A nanobody for a firefly THAP4-like beta-barrel protein

Our target is a THAP4-like heme-binding beta-barrel domain-containing protein from Lampyrinae, possibly just one domain of it: MAELTAKQILEPLEWLIGKWKSITAKGHYPTIPSFNYREEMEFQFNSFQPILNYSAKTWNALDGKPMHYERGFLRINPATCNAAFMVSHNRGLVSLEVGTVGSNRLQLSSVCVASMPFVKQPNAVGISRSYVLCPETEKLKVVVCLATTNTPLTEHLNVEYQRDPTELSDKKCV

Our starting binder is a nanobody of 114 residues: QVQLQESGGGLVQAGGSLRLSCAASGSISRGSKVGWYRQAPGKQREFVAISVGLLTKYAGSVKGRFTISRDNAKNTVYLQMNSLEPEDTAVYYCNVNKFSTDYWGQGTQVTVSA

In silico complex, binder last:
């Protein structure tokens, strides 16, 4: 069997590649007041590696001030469609997550979560993520669930994205 | 690798319509950016239309007259050109960007006579 290229390995994730801009982004959790935010998210192909670069930035919806920043790497075993995702969060959380890729969907659950020292309690101990692209509307729905030392795995973030219109940059002469 | 072949060009009188097709040898996914560009004699290649997902963008000179669409099951991109003007005369090129790689067709000639 021939060796797969990075593109062939990542093909099951192609629907996720690009820049995404939130339409709605809501946070809630049993221990905090609900809030609204704005998010820009990107999954970027690195042309020589079978890994997607991940980033996400958020701003408070009310005052527009920056809130959170995540960076990570997403990979896939194309034979099984099992996925692995490593993420670091600027509030001092890191996670290793595993799951599966299906048609227009990605589901992930943490296998390891760690906190930097000096972070605010309670510490995160689990995370899950669900990405579902609606083929009819081309909108991406993401639900993030969080567990802490005080709270079982519970929905935390609920986001709907559209593709970022900046993806429509034209090309100059080749 | 994706190979692209345009068709549907030709000679048409001003005010007429043409539909260009671009057949791809590989799959076009929802994340692929597709587009049409054109080059008139002695001019630089210029943007006509691009699309990713349901988002579209058109050059000002063609907005309202041209429509980009795609049929991902057939691996085909279309450009419907209505109300053609002599200034639309050009070679039209199909473009697909997949995994940050641009693929281009060989082009199809569109000539609009007065």
């Amino acid at each position: 069997m021939a060796e797969l290229t990075a593109k062939q390995i990542l093909e099951p994730l192609e629907w996720l590649i690009g820049k995404w801009k939130s339409i709605t982004a809501k946070g809630h959790y049993p221990t905090i007041p609900s809030f609204n935010y704005r998010e820009e998210m990107e999954f970027q192909f690195n042309s020589f590696q079978p890994i997607l670069n991940y980033s996400a930035k958020t701003w408070n919806a009310l005052d527009g001030k920056p809130m959170h920043y995540e960076r990570g790497f997403l990979r896939i075993n194309p034979a099984t469609c099992n996925a692995a995702f490593m993420v670091s969060h600027n509030r001092g959380l890191v996670s290793l997550e595993v799951g599966t890729v299906g048609s227009n969907r990605l589901q992930l659950s943490s296998v390891c979560v760690a906190s930097m020292p000096f972070v605010k309690q309670p510490n995160a101990v689990g995370i899950s993520r669900s990405y579902v692209l609606c083929p009819e509307t081309e909108k991406l729905k993401v639900v993030v669930c969080l567990a802490t030392t005080n709270t079982p795995l519970t929905e935390h973030l609920n986001v709907e994205y559209q593709r970022d219109p900046t993806e429509l940059s034209d090309k100059k002469c080749v | 690798q994706v190979q692209l072949q345009e068709s549907g060009g030709g000679l048409v009188q001003a005010g007429g319509s043409l539909r260009l097709s671009c057949a791809a040898s590989g799959s076009i996914s929802r994340g692929s950016k597709v587009g049409w560009y054109r080059q008139a004699p002695g001019k630089q290649r210029e943007f006509v239309a691009i699309s990713v997902g349901l988002l579209t963008k058109y050059a000002g000179s063609v907005k309202g007259r041209f429509t980009i669409s795609r049929d991902n099951a057939k691996n085909t991109v279309y450009l419907q050109m209505n109300s053609l003007e002599p200034e639309d005369t050009a070679v039209y090129y199909c473009n697909v960007n997949k995994f940050s790689t641009d693929y281009w067709g060989q082009g199809t000639q569109v000539t609009v006579s007065a």

Residues are numbered sequentially along each chain, with no antibody numbering scheme. Every structure here is computed, and every effect on binding is a judgment drawn from a predicted interface, with nothing measured.

Let's begin with the site. The target offers an N-terminal helical stretch carrying K7, L10, E11, E14 and W15, with loop residues I17 and F45 nearby. It also offers a patch from P135 to E138, and a C-terminal segment running from strand residue R163 through helical E167 and L168 into a lysine-rich tail. The binder's CDR1 reaches the helix and the patch, CDR2 meets the patch and the C-terminal segment, and CDR3 lies mainly against the helix, while framework residues meet the tail. Each trial is compared with the parent sequence, meaning the best design so far.

Trial 1. Given G31A in CDR1 and V52L in CDR2, the variant is expected to outdo the starting design in binding. The binder's G31 only grazes the target's E14 and R163, whereas alanine rests against E14. Leucine at 52 keeps valine's contact with the target's R163 and extends to E167. Added nonpolar contact plausibly outweighs the hydrogen bonds lost from the binder's S27 and S32, though we cannot credit either substitution alone. Both enter the parent sequence.

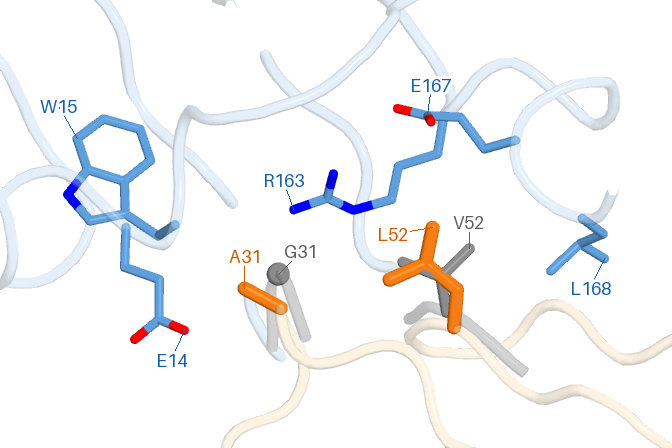
G31A and V52L beside target residues E14, W15, R163, E167 and L168, with old side chains gray, new ones orange and the target's residues blue. The close-ups each come from a single predicted structure, whose polar contacts are dashed; the text follows the consensus of the predictions, so the two can differ.

Trial 2. If we apply L55F in CDR2, predicted binding drops sharply. The leucine lies against the target's R163 and L168, but with phenylalanine the complex cannot be modelled reliably, so we have no new contacts to read. Both side chains are hydrophobic, which suggests that shape matters here. We keep leucine.

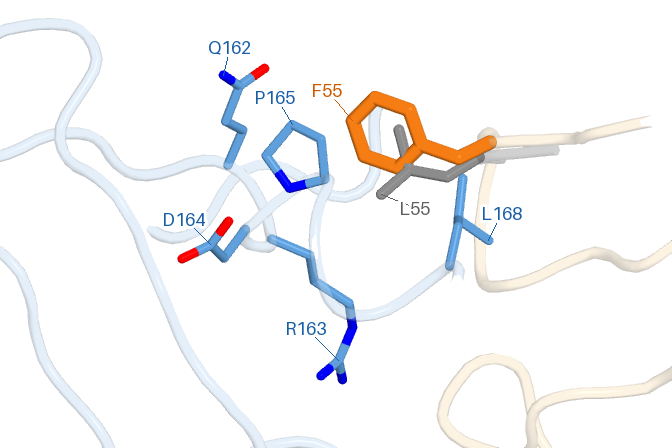
L55F with the target's R163, D164, P165 and L168.

Trial 3. With L52D and L55N together in CDR2, the modelled grip on the target is far looser than before. The binder's L52 contacts the target's R163 and E167, and L55 contacts R163 and L168. The variant yields no trustworthy placement. Polar replacements probably cover this surface poorly, but their effects cannot be separated, and the parent sequence stands.

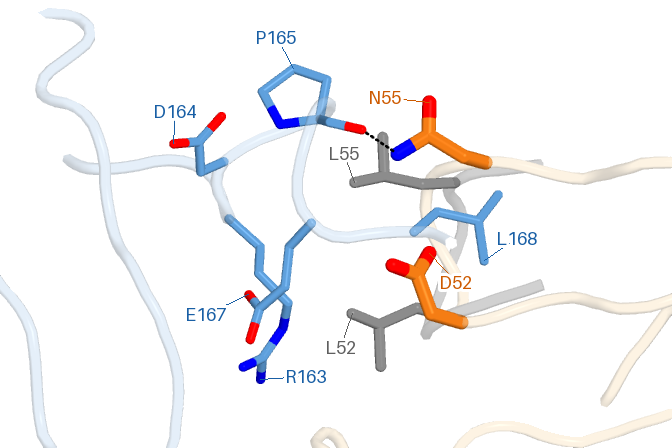
L52D and L55N near the target's R163, P165, E167 and L168.

Trial 4. Next comes L54K in CDR2, which is predicted to be about neutral for affinity. Leucine leans on the target's T137 and E138. Lysine keeps the E138 contact, hydrogen-bonds to the backbone of E136 and uses its own backbone to bond with E138. Meanwhile, the binder's Y37 loses its hydrogen bond to the target's K171. The gains and losses may simply cancel, and we do not adopt it.

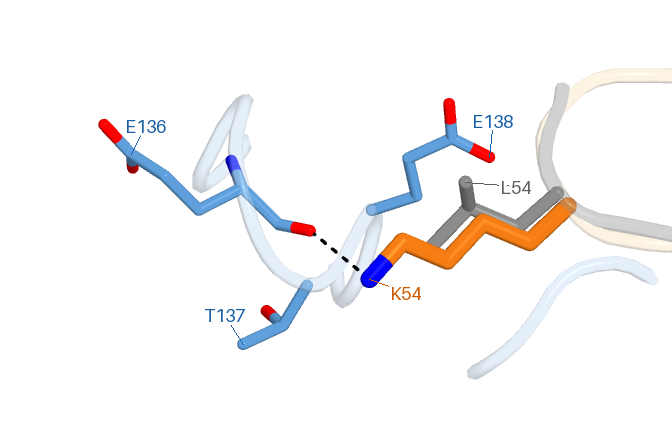
L54K alongside the target's E136, T137 and E138.

Trial 5. With A31H introduced in CDR1, computed affinity holds roughly steady. Histidine retains alanine's contact with the target's E14 and adds W15, and the binder's L54 gains a backbone hydrogen bond to E138. However, the binder's Y37 lets go of the target's K171. There seems to be room for a ring, without a net benefit, so alanine stays.

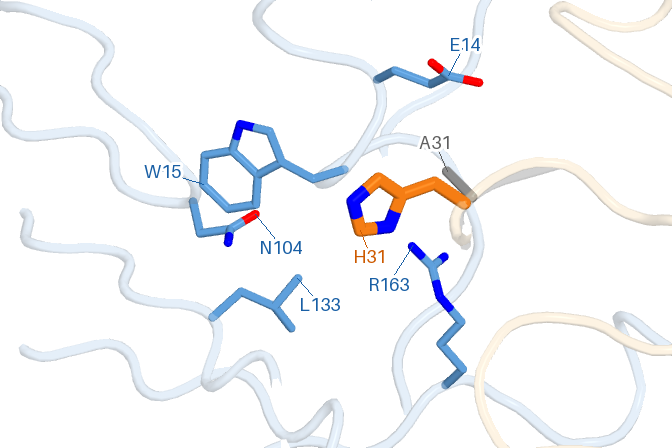
A31H among the target's E14, W15, N104, L133 and R163.

Trial 6. So here's the story with F99Y in CDR3: it is predicted to bind much worse. The phenylalanine nestles among the target's K7, L10, E11, E14, I17 and F45. Tyrosine adds only a hydroxyl, yet no dependable bound arrangement emerges. A likely reason is that this largely hydrophobic pocket accommodates polar groups poorly. Phenylalanine remains.

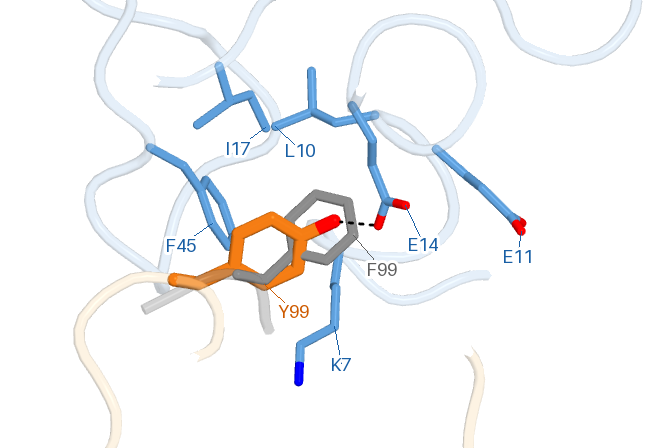
F99Y surrounded by the target's K7, L10, E11, E14, I17 and F45.

Trial 7. Given S51T in CDR2, we expect the variant to roughly match the parent sequence in binding. Serine and threonine both just skim the target's L168, so the extra methyl has little to engage. The binder's Y37 loses contact with the target's K171, while an unfavorable approach between the binder's K33 and that lysine also disappears. We keep serine.

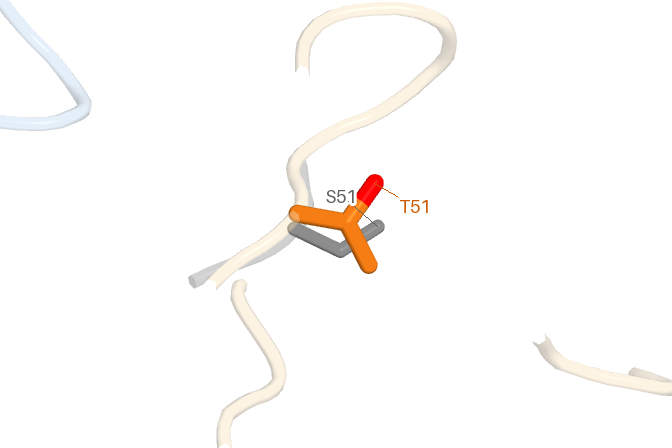
S51T, with no target residue close enough to be drawn.

Trial 8. If T101I is made in CDR3, predicted binding goes down. Threonine hydrogen-bonds to the target's K7, whereas isoleucine, similarly branched but lacking the hydroxyl, can only rest against it. The binder's I50 also loses contact with the target's L168. I infer that K7 is better served by a polar partner, and threonine stays.

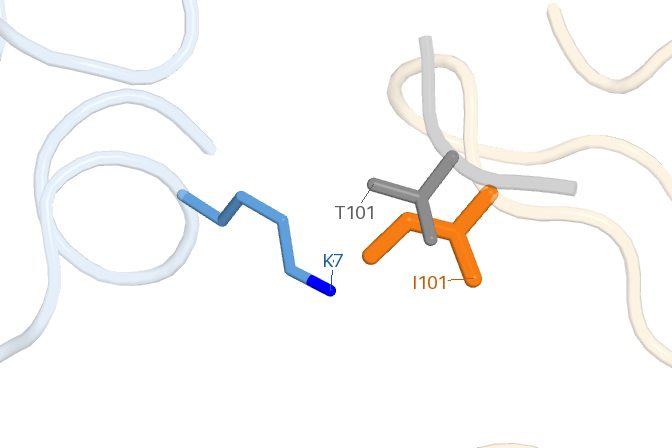
T101I next to the target's K7.

Trial 9. Combining S32N in CDR1 with L52D in CDR2 gives a far weaker predicted hold. The binder's S32 hardly reaches the target's E14, while L52 lies against R163 and E167. The variant has no credible docked structure. Aspartate at 52 is shared with trial 3 and might be repelled by E167, but it is never tried alone, so it remains only a suspect. Neither substitution is kept.

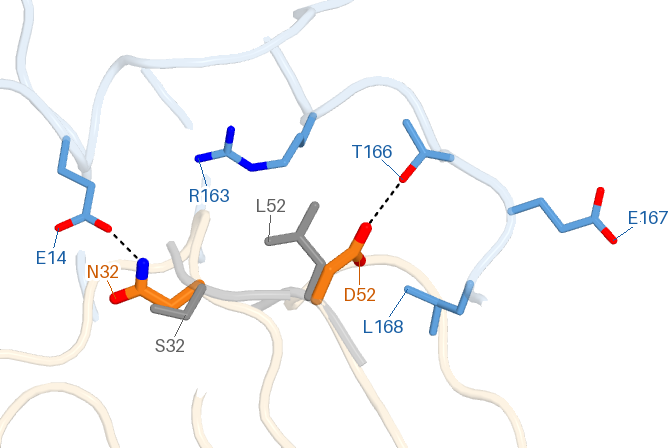
S32N and L52D with the target's E14, R163, E167 and L168.

Trial 10. We turn to L54T in CDR2, which is classed as enhancing predicted affinity. Leucine touches the target's T137 and E138, and threonine touches only E138. A small polar side chain may suit this acidic loop better than a long one, although the contacts themselves do not explain the gain. T54 joins the parent sequence.

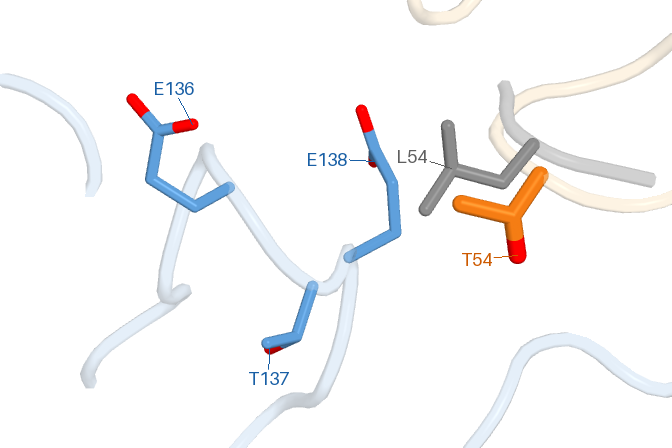
L54T beside the target's E136, T137 and E138.

Trial 11. With N97I introduced in CDR3, computed affinity rises. Asparagine only brushes the target's K171, and isoleucine makes no lasting contact with the target at all. Elsewhere, the binder's K33 gains a salt bridge to the target's E167. The benefit therefore looks indirect, perhaps arising from how the binder's own side chains settle. We carry I97 forward.

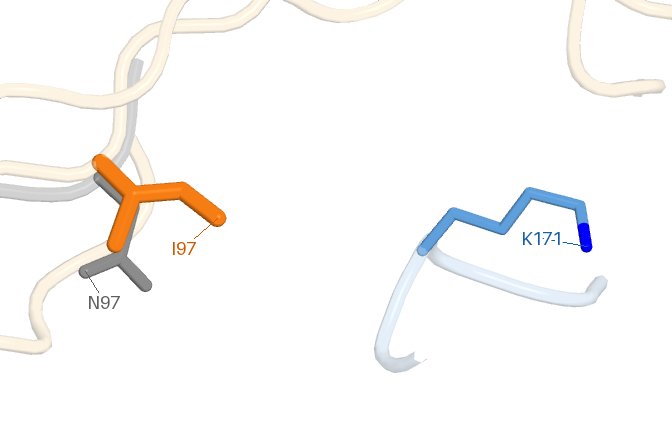
N97I and the target's K171.

Trial 12. Here's how L55T in CDR2 fares: it is expected to bind far worse. In the current parent sequence, leucine sits against the target's R163, P165 and L168, and with threonine no reliable complex is found. Together with the phenylalanine result, this suggests that the spot needs both leucine's shape and its nonpolar character. L55 is retained.

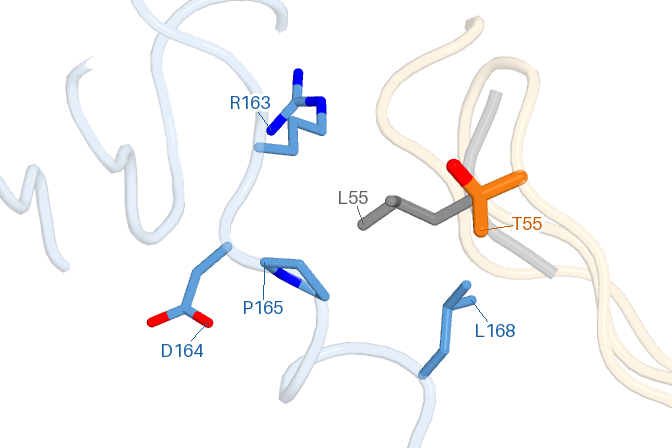
L55T facing the target's R163, D164, P165 and L168.

Trial 13. Given G53L in CDR2, the variant is expected to fall well short of the parent sequence. Glycine makes only glancing contact with the target's E138, and the leucine variant cannot be placed with confidence. A side chain here may crowd the interface, or the loop may need glycine's backbone freedom. We leave glycine in place.

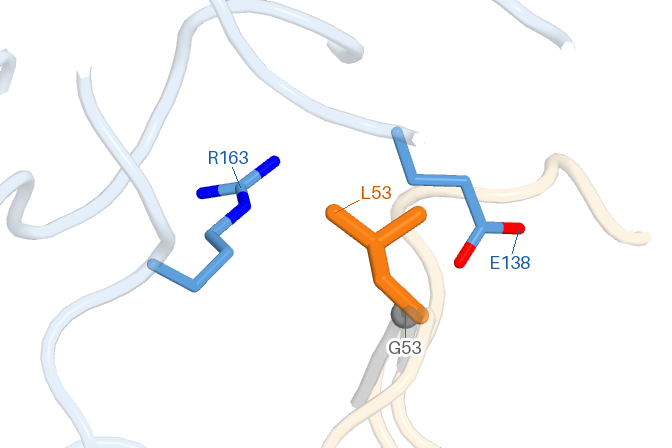
G53L near the target's E138 and R163.

Trial 14. If we instead apply G53E, predicted binding declines. Unlike glycine, glutamate forms a salt bridge with the target's R163, but it also presses against the like-charged E138. The binder's T54 gains hydrogen bonds to E138, while its S29 and R30 lose packing against the target's E14 and E138, respectively. Repulsion, along with the strain of fitting a side chain here, probably outweighs the new bonds. Glycine stays.

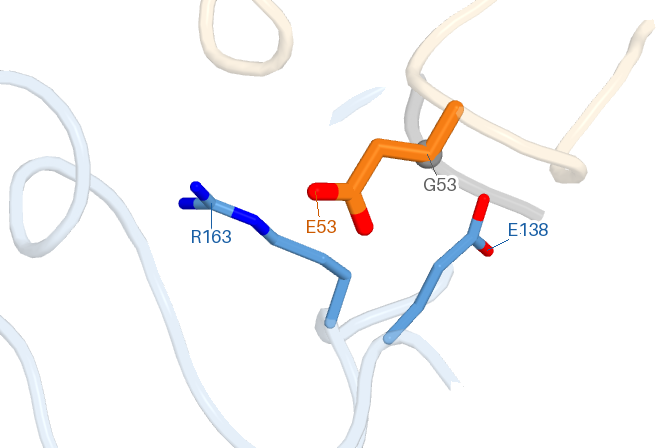
G53E with the target's E138 and R163.

Trial 15. With T54Y in CDR2 and F99W in CDR3, the predicted grip is much looser. Where threonine touches only the target's E138, tyrosine adds T137 and a hydrogen bond to the E136 backbone. Tryptophan keeps phenylalanine's neighbors, adds the target's E11 and hydrogen-bonds to E14, while the binder's K98 loses its packing there. These richer contacts do not explain the loss, and we cannot assign it to either substitution. Both are dropped.

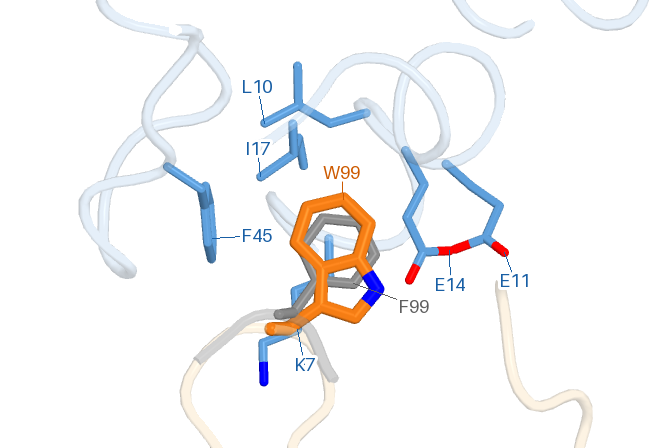
F99W among the target's K7, L10, E11, E14, I17 and F45.

The best design overall carries G31A, V52L, L54T and N97I. It is predicted to bind far better than the start, with moderate confidence in its modelled interface: QVQLQESGGGLVQAGGSLRLSCAASGSISRASKVGWYRQAPGKQREFVAISLGTLTKYAGSVKGRFTISRDNAKNTVYLQMNSLEPEDTAVYYCNVIKFSTDYWGQGTQVTVSA

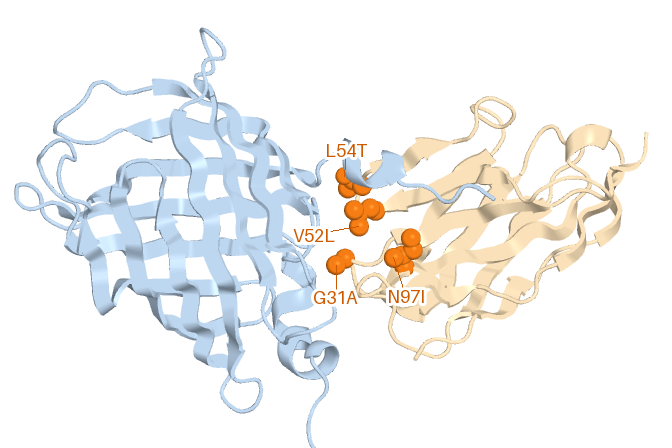
The final complex, with the target pale blue, the binder pale orange and the side chains that differ from the start as orange spheres.

So what does this target want? The predictions favor two well-fitted hydrophobic anchors on the binder: phenylalanine at 99, against the target's L10, I17 and F45, and leucine at 55, against R163, P165 and L168. Around them, they favor alanine at 31 together with leucine at 52, glycine at 53, compact threonine at 54, isoleucine at 97, and a hydrogen-bonding side chain at 101 for the target's K7. The final model also pairs the binder's R30, K33 and D102 with the target's E138, E167 and K172, although no trial alters those binder residues.

The predictions argue against polar or aromatic replacements at 55, a hydroxyl on the ring at 99, added bulk or negative charge at 53 and, less certainly, aspartate at 52. Throughout, they suggest that a good fit matters more than extra contacts.